Nanobody substitutions against a DUF1990 domain-containing protein from Acidobacteriota

The starting nanobody sits against the target's strands, mainly through CDR2 and CDR3. Structures and outcomes alike come from computation, not experiment.

Target sequence: MFRFLKPSAAAIETTIAAARSLPASTPALLTLLDGPIAPQPPRGFVHDVRCTELGRGREIFERARTALSAWVPFDLGWVRVANPDVPVRAGSIVAVQAHTLGLWSLNLSRITETVDTPQLFGFIYATTRLHVEMGRERFLLVYDPATESVTYLLEAISRPRHPLAMLGYPFARLMQHRFAIESHLRLRAVVNGE

Starting nanobody, numbered sequentially rather than by an antibody scheme: QVQLVESGGGLVQAGGSLRLSCAASGRTFSRYDMGWFRQAQGKEREFVATIMRPASYTYYTNSVKGRFTISRDDATNTVYLQMNSLKPEDTAIYYCAAVRSDDGRLKKNPGEYDYWGQGTQVTVSS

Co-folded model of the target and the binder:
Amino acid sequence: MFRFLKPSAAAIETTIAAARSLPASTPALLTLLDGPIAPQPPRGFVHDVRCTELGRGREIFERARTALSAWVPFDLGWVRVANPDVPVRAGSIVAVQAHTLGLWSLNLSRITETVDTPQLFGFIYATTRLHVEMGRERFLLVYDPATESVTYLLEAISRPRHPLAMLGYPFARLMQHRFAIESHLRLRAVVNGE
Amino acid sequence: QVQLVESGGGLVQAGGSLRLSCAASGRTFSRYDMGWFRQAQGKEREFVATIMRPASYTYYTNSVKGRFTISRDDATNTVYLQMNSLKPEDTAIYYCAAVRSDDGRLKKNPGEYDYWGQGTQVTVSS
Repeated sequence: MFRFLKPSAAAIETTIAAARSLPASTPALLTLLDGPIAPQPPRGFVHDVRCTELGRGREIFERARTALSAWVPFDLGWVRVANPDVPVRAGSIVAVQAHTLGLWSLNLSRITETVDTPQLFGFIYATTRLHVEMGRERFLLVYDPATESVTYLLEAISRPRHPLAMLGYPFARLMQHRFAIESHLRLRAVVNGE
Repeated sequence: QVQLVESGGGLVQAGGSLRLSCAASGRTFSRYDMGWFRQAQGKEREFVATIMRPASYTYYTNSVKGRFTISRDDATNTVYLQMNSLKPEDTAIYYCAAVRSDDGRLKKNPGEYDYWGQGTQVTVSS
């Protein structure tokens, strides 16, 4: 949804409640069990991947795991999770609010998969029909015991759904890239105590 | 600077396999994303596969998914393309390409790659 006025807390709560009965509205395009290999997107979808190193060591991985669970990658000023107490758990509805070019959007996605092992932590969420885009996004932390490298993978397969998102798609693409860049920088800063 | 040399091309029957190699010289693999592209006669150079740093994330074009595997060996500074179940439409010159992995973004377009090998011919007969 796009709006010129910031949604009220009551409007956000009503929207989240309505989304709880909604299925994921996209094909299963990503899985966490594919590791760093992503599937090919279907026709009409774009595929975006950004993968950077956060640091090294078990402690960095555990800090990153905690930060991701607290939605730190979304804490960007122009983006936030409107229901930040939502757990990283299959079935959870994540409400992502963004403010760009004087427009407010509130986008509801359902977490479809999670992983939580000593080497992997993350989730996939898929858009509901209460999202201006159609697609899936994977947020994955990877710890390599051999190198002790800790990496953050942000991977999306999406297409626009809302007519305004279709009309402004070049700008939407720029904002998707901005989100990916700032998400990586924010998470790296937090896990390294900056 | 990175220099790239492909090898392993040749003539193969449909359904067969080939393994392409790309030896990189200069810096270590740890700072470069590596890709394979191909160009059939009369066509534009098209993306085949890429392998990224740091997590060795791989991506394939739809027509080769499940048949081709890209891999890298940091000890020998070499990237590979294992091509199985080859089809006549896989006939092309195959190029190895490299770009510094500065921003962590997946790169799929030829114009995004800075270094290129000379190419190796793969011909798949029916």

In CDR3, Gly104 and Leu106 pair backbone to backbone with target Cys51 and Val49. CDR2 covers the neighboring strand surface, while framework Asn62 and Lys65 rest on target loop residues Gln40 and Pro39. Each variant is compared with the template, the best design so far.

The first variant has valine in place of Arg53 and serine in place of Tyr57, both in CDR2. Arg53 only grazes target Cys51, while Tyr57 lies against Ile37, Val49 and Glu155 and hydrogen bonds to His47 and Glu155. The pair is expected to lower affinity, and the template stays. No reliable pose emerges. Losing the large ring is a plausible cause, though the substitutions cannot be separated.

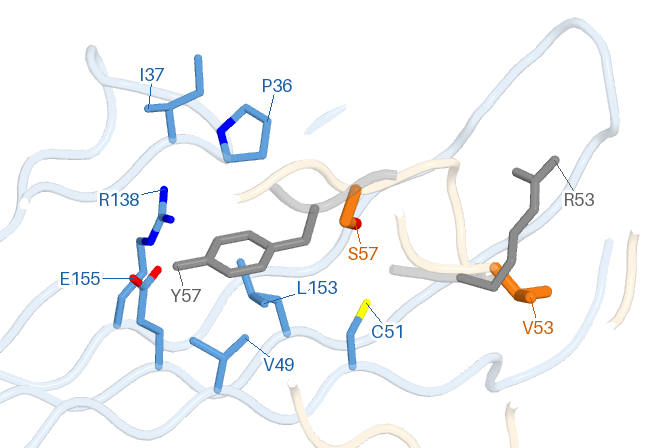
Serine for Tyr57 and valine for Arg53 near target Ile37, Val49 and Cys51, with old side chains gray, new ones orange and target residues blue. In every panel, a dashed line is a polar contact in that particular model; the text counts only contacts that most of the models share.

Next comes leucine in place of Gly104, whose backbone bonds to target Cys51. Engineered into the template, it loosens predicted binding and is dropped. The complex cannot be modelled with confidence, perhaps because the closely paired backbones accommodate a side chain poorly.

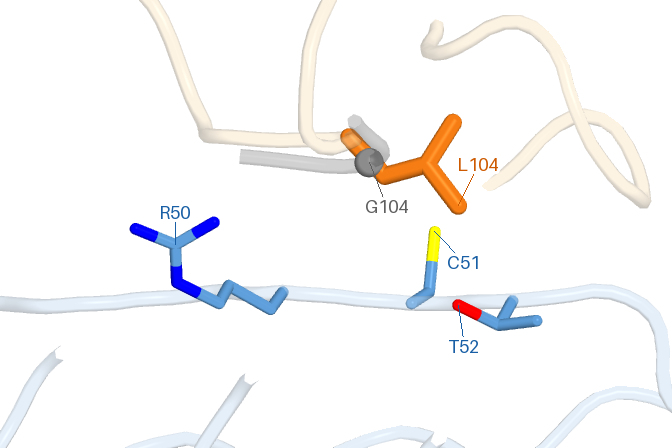
Leucine for Gly104, with target Arg50, Cys51 and Thr52.

Another variant puts phenylalanine in place of Tyr57, the ring beside target Ile37, Val49 and Glu155, and arginine in place of CDR3 Lys108, which brushes His47. Modelled in complex, it is seemingly a stronger binder and becomes the template. The pose shifts: Phe57 settles against target Cys51, Leu140, Val142 and Leu153, and Arg108 hydrogen bonds to His47. Binder Met52 and Tyr59 reach Val49, and Tyr59 takes over the bond to Glu155. Without its hydroxyl, the ring probably suits this nonpolar patch, but either substitution could supply the gain.

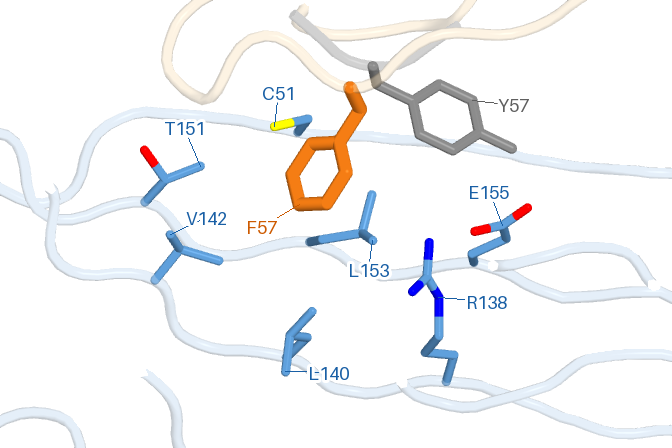
Phenylalanine for Tyr57, with target Cys51, Leu140, Val142 and Leu153.

CDR2 Pro54 rests on target Cys51, Thr52, Glu53 and Thr151. With leucine in place of Pro54, the predicted verdict is strongly favorable, and the substitution is carried forward. Leucine touches the same residues, perhaps filling the site better while freeing the loop from proline's constraint. Binder Arg53 gains a salt bridge to target Glu53, Met52 moves from Val49 to Cys51, and Phe57 reaches Ile37, although Tyr59 lets go of Val49 and Glu155.

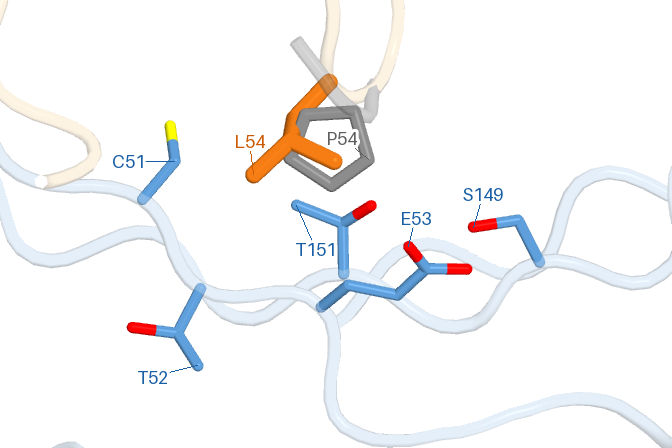
Leucine for Pro54, with target Cys51, Thr52, Glu53 and Thr151.

Histidine in place of Arg53 is then paired with asparagine in place of Ala55. The arginine forms that salt bridge, and the alanine touches target Val142 and Thr151. Checked in silico, the pair looks like a wash and is not kept. His53 has no lasting contact, and Asn55 retains only Val142. The salt bridge seems dispensable, though new contacts from binder Tyr59 and Leu106 to the target loop may offset its loss.

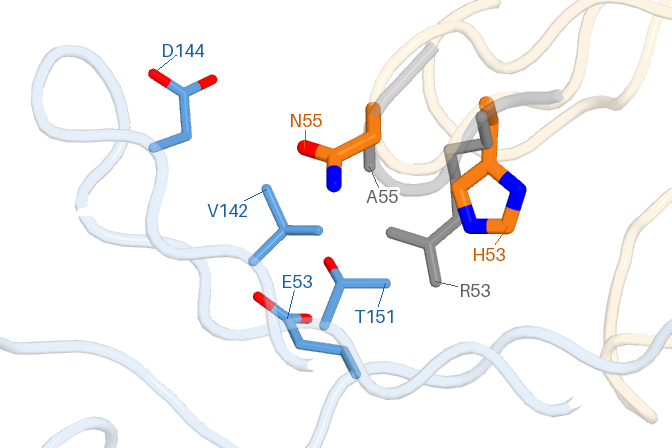
Asparagine for Ala55 and histidine for Arg53, with target Glu53, Val142 and Thr151.

CDR2 Tyr59 now spans target Ile37, Ala38, Pro39 and His47. Valine in place of Tyr59 probably leaves the nanobody binding far less tightly, so tyrosine stays. Val59 reaches only Ile37, and binder Arg108 trades its bond to the His47 backbone for one to Ala38. A short side chain apparently cannot bridge loop and strand as the ring does.

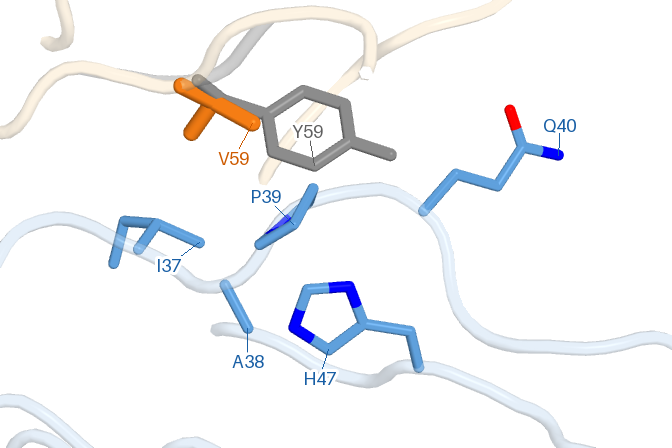
Valine for Tyr59, with target Ile37, Ala38, Pro39 and His47.

The next variant combines valine in place of Gly104, the backbone partner of target Cys51, with asparagine in place of Arg108, which bonds to both side chain and backbone of His47. Together they are expected to lower affinity sharply, and neither is kept. No dependable pose is found. Valine may strain the backbone pairing, and asparagine may be too short to reach His47.

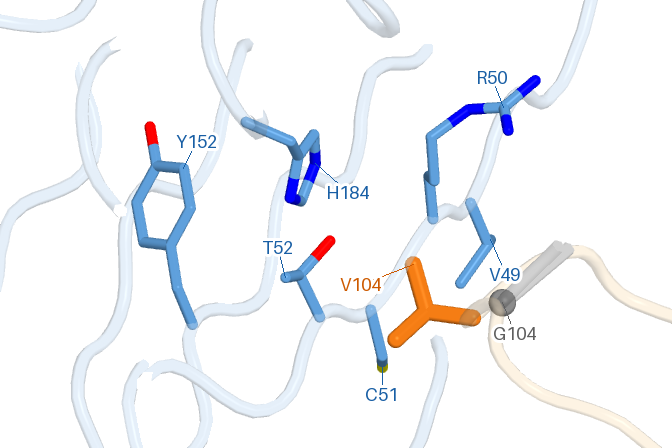
Valine for Gly104, laid onto the template's pose near target Arg50, Cys51 and Thr52.

Leu106 both pairs with target Val49 and leans on it. Built into the template, tyrosine in place of Leu106 greatly loosens modelled binding and is discarded. Tyr106 touches His47 and Val49, but the backbone bond is gone, as are the bonds from binder Arg108 to His47. The larger ring probably pushes this stretch of CDR3 off the strand.

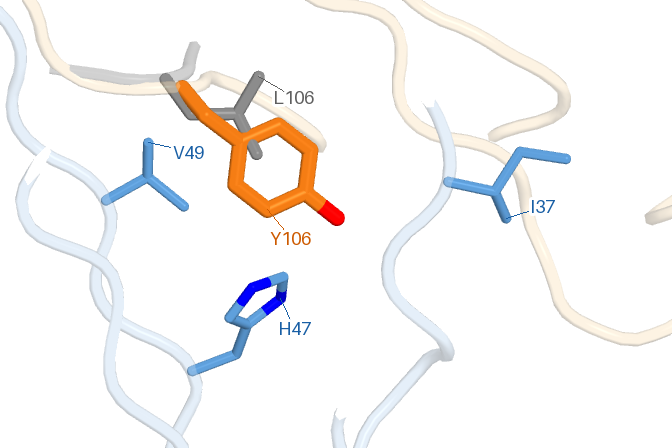
Tyrosine for Leu106, with target Ile37, His47 and Val49.

Glutamate in place of Arg53, the partner of target Glu53, comes with isoleucine in place of Leu106, the partner of Val49. This variant is seemingly a much weaker binder in the model, and the template stands. Its placement is uncertain. Two facing glutamates could repel, and isoleucine's branch near the backbone could hinder pairing, but neither effect is isolated.

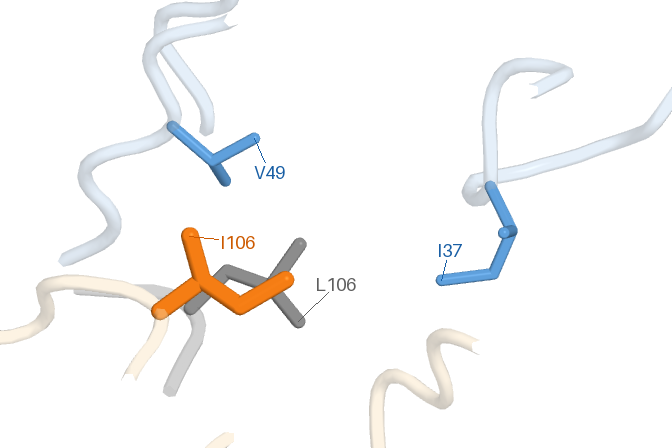
Isoleucine for Leu106, with target Ile37 and Val49.

Asparagine in place of Tyr59, which spans the target loop and His47, is tried with threonine in place of Gly104, opposite Cys51. The computed verdict is strongly unfavorable, and both are dropped. Asn59 touches Ile37 and bonds to the Ala38 backbone, while Thr104 keeps the Cys51 pairing and adds a hydrogen bond there. However, binder Asp103 loses its bond to Arg50, and Arg108 its bond to the His47 backbone. The new polar contacts seem a poor exchange for these and the ring.

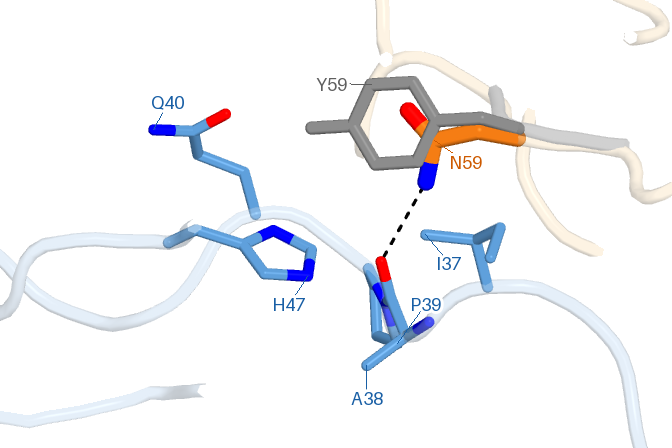
Asparagine for Tyr59, with target Ile37, Ala38, Pro39 and His47.

A further variant has aspartate in place of Thr28 and tryptophan in place of Arg105. Thr28, in CDR1, has no regular target contact, while Arg105 lies against the similarly charged target Arg50. In silico this looks like an upgrade, and it becomes the template. Trp105 covers Val49 and Arg50 and reaches His177, Ala180 and Ile181 on a target helix. The pose shifts, returning binder Tyr59 to Val49 and Glu155 while giving up the salt bridge and the Phe57 and Thr58 contacts with Ile37. Relieving repulsion and burying a broad ring is the likely explanation, since Asp28 makes no steady contact, but tryptophan is not tested alone.

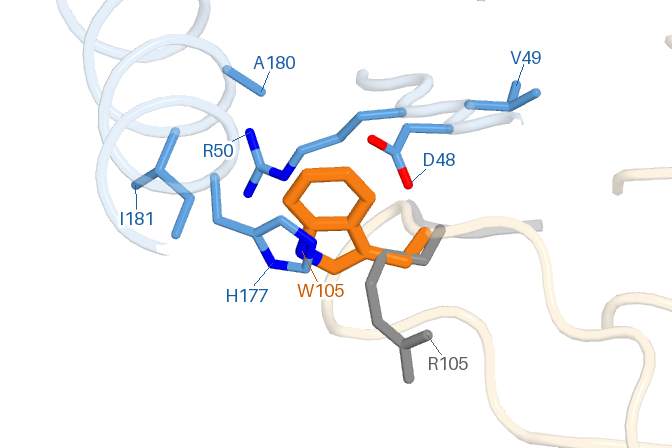
Tryptophan for Arg105, with target Val49, Arg50, His177, Ala180 and Ile181.

Tyr59 now lies on target His47, Val49 and Glu155, hydrogen bonding to the last. Phenylalanine in place of Tyr59 probably leaves binding about as tight, and the template is unchanged. Phe59 keeps His47 and covers the loop from Ile37 to Gln40, while binder Phe57 and Thr58 regain Ile37. The ring appears to matter more than its hydroxyl.

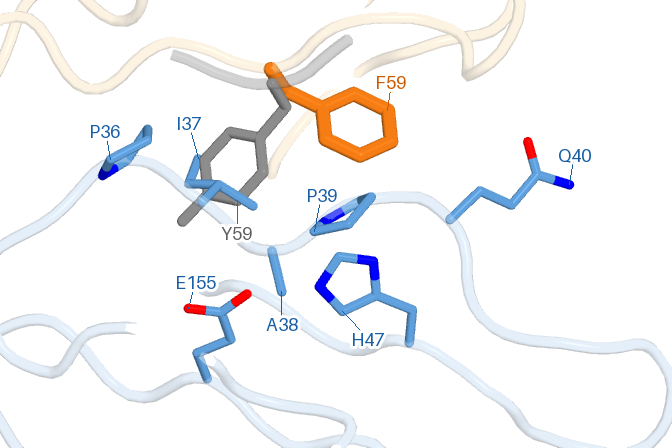
Phenylalanine for Tyr59, with target Ile37, Pro39, His47 and Glu155.

Isoleucine in place of Gly104, still paired with target Cys51, is expected to lower affinity considerably and is not adopted. The backbone bond survives, but the pose shifts, moving binder Tyr59 from Val49 and Glu155 to Ile37 and Pro39. Phe59 tolerates a similar move, so these contacts do not fully explain the loss.

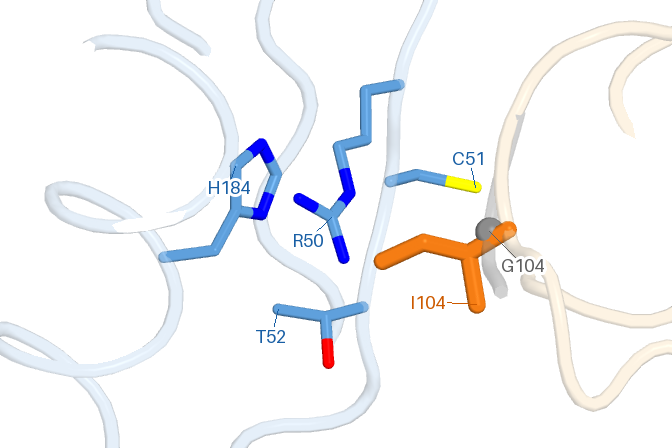
Isoleucine for Gly104, with target Arg50, Cys51, Thr52 and His184.

At the same contact with target Cys51, phenylalanine in place of Gly104 loosens predicted binding, so glycine remains. Phe104 keeps the backbone bond and lies on Arg50 and Thr52. In CDR2, however, Ala55 leaves target Val142, Phe57 leaves Leu140 and Tyr59 leaves Val49. Making room for a side chain here seems to disturb the fit elsewhere.

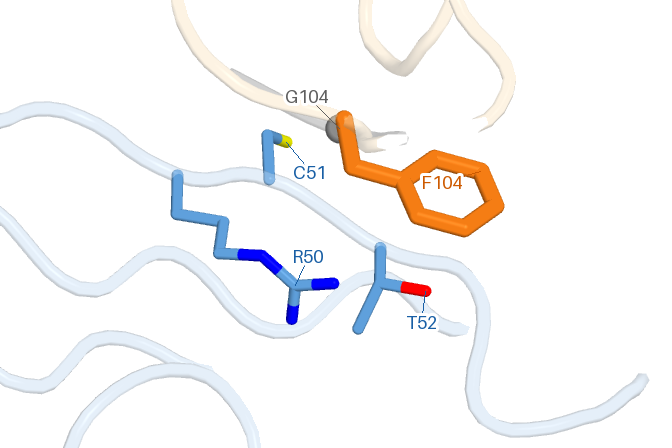
Phenylalanine for Gly104, with target Arg50, Cys51 and Thr52.

Histidine in place of Arg53 is also tried with glutamate in place of CDR3 Asn109; neither template residue has a steady target contact. The modelled variant is seemingly no different as a binder and is not kept. The new side chains also stay clear of the target, which probably explains the result.

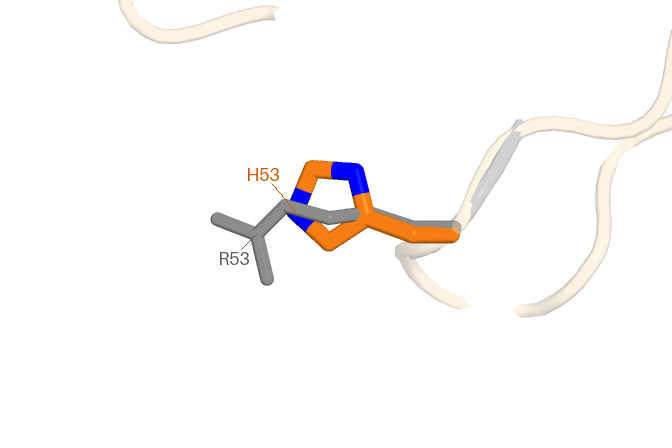
Histidine for Arg53, with no target residue close enough to draw.

The best design overall carries Asp28, Leu54, Phe57, Trp105 and Arg108. It is predicted to bind far better than the start, with a confidently modelled interface.

Final sequence: QVQLVESGGGLVQAGGSLRLSCAASGRDFSRYDMGWFRQAQGKEREFVATIMRLASFTYYTNSVKGRFTISRDDATNTVYLQMNSLKPEDTAIYYCAAVRSDDGWLKRNPGEYDYWGQGTQVTVSS

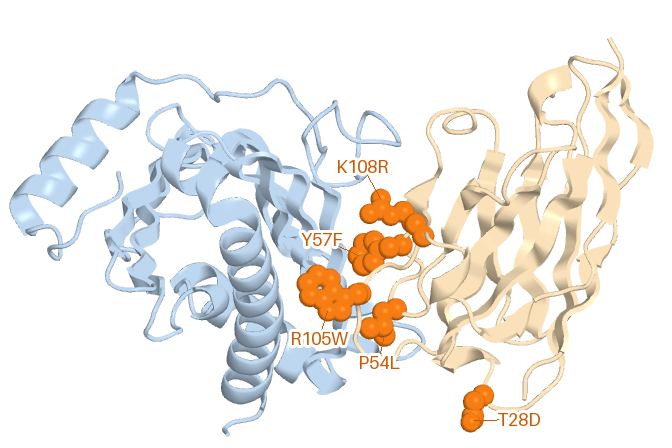
The final complex, with the target pale blue, the nanobody pale orange and side chains that differ from the start as orange spheres.

For this target, the predictions favor a CDR3 paired with the strand at Val49 and Cys51, with glycine at binder position 104 and leucine at 106. In CDR2, they favor leucine at 54 over target Cys51 to Glu53, the clearest isolated gain, and an aromatic ring at 59 beside His47. They also support Phe57 on target Leu140 and Leu153, Trp105 between Arg50 and the helix, and Arg108 bonding to His47, though each arrives with a second substitution. Binder position 53 needs no salt bridge. The predictions argue against added bulk at 104, tyrosine at 106 and small side chains at 59, and more tentatively against positive charge beside target Arg50 or negative charge facing target Glu53.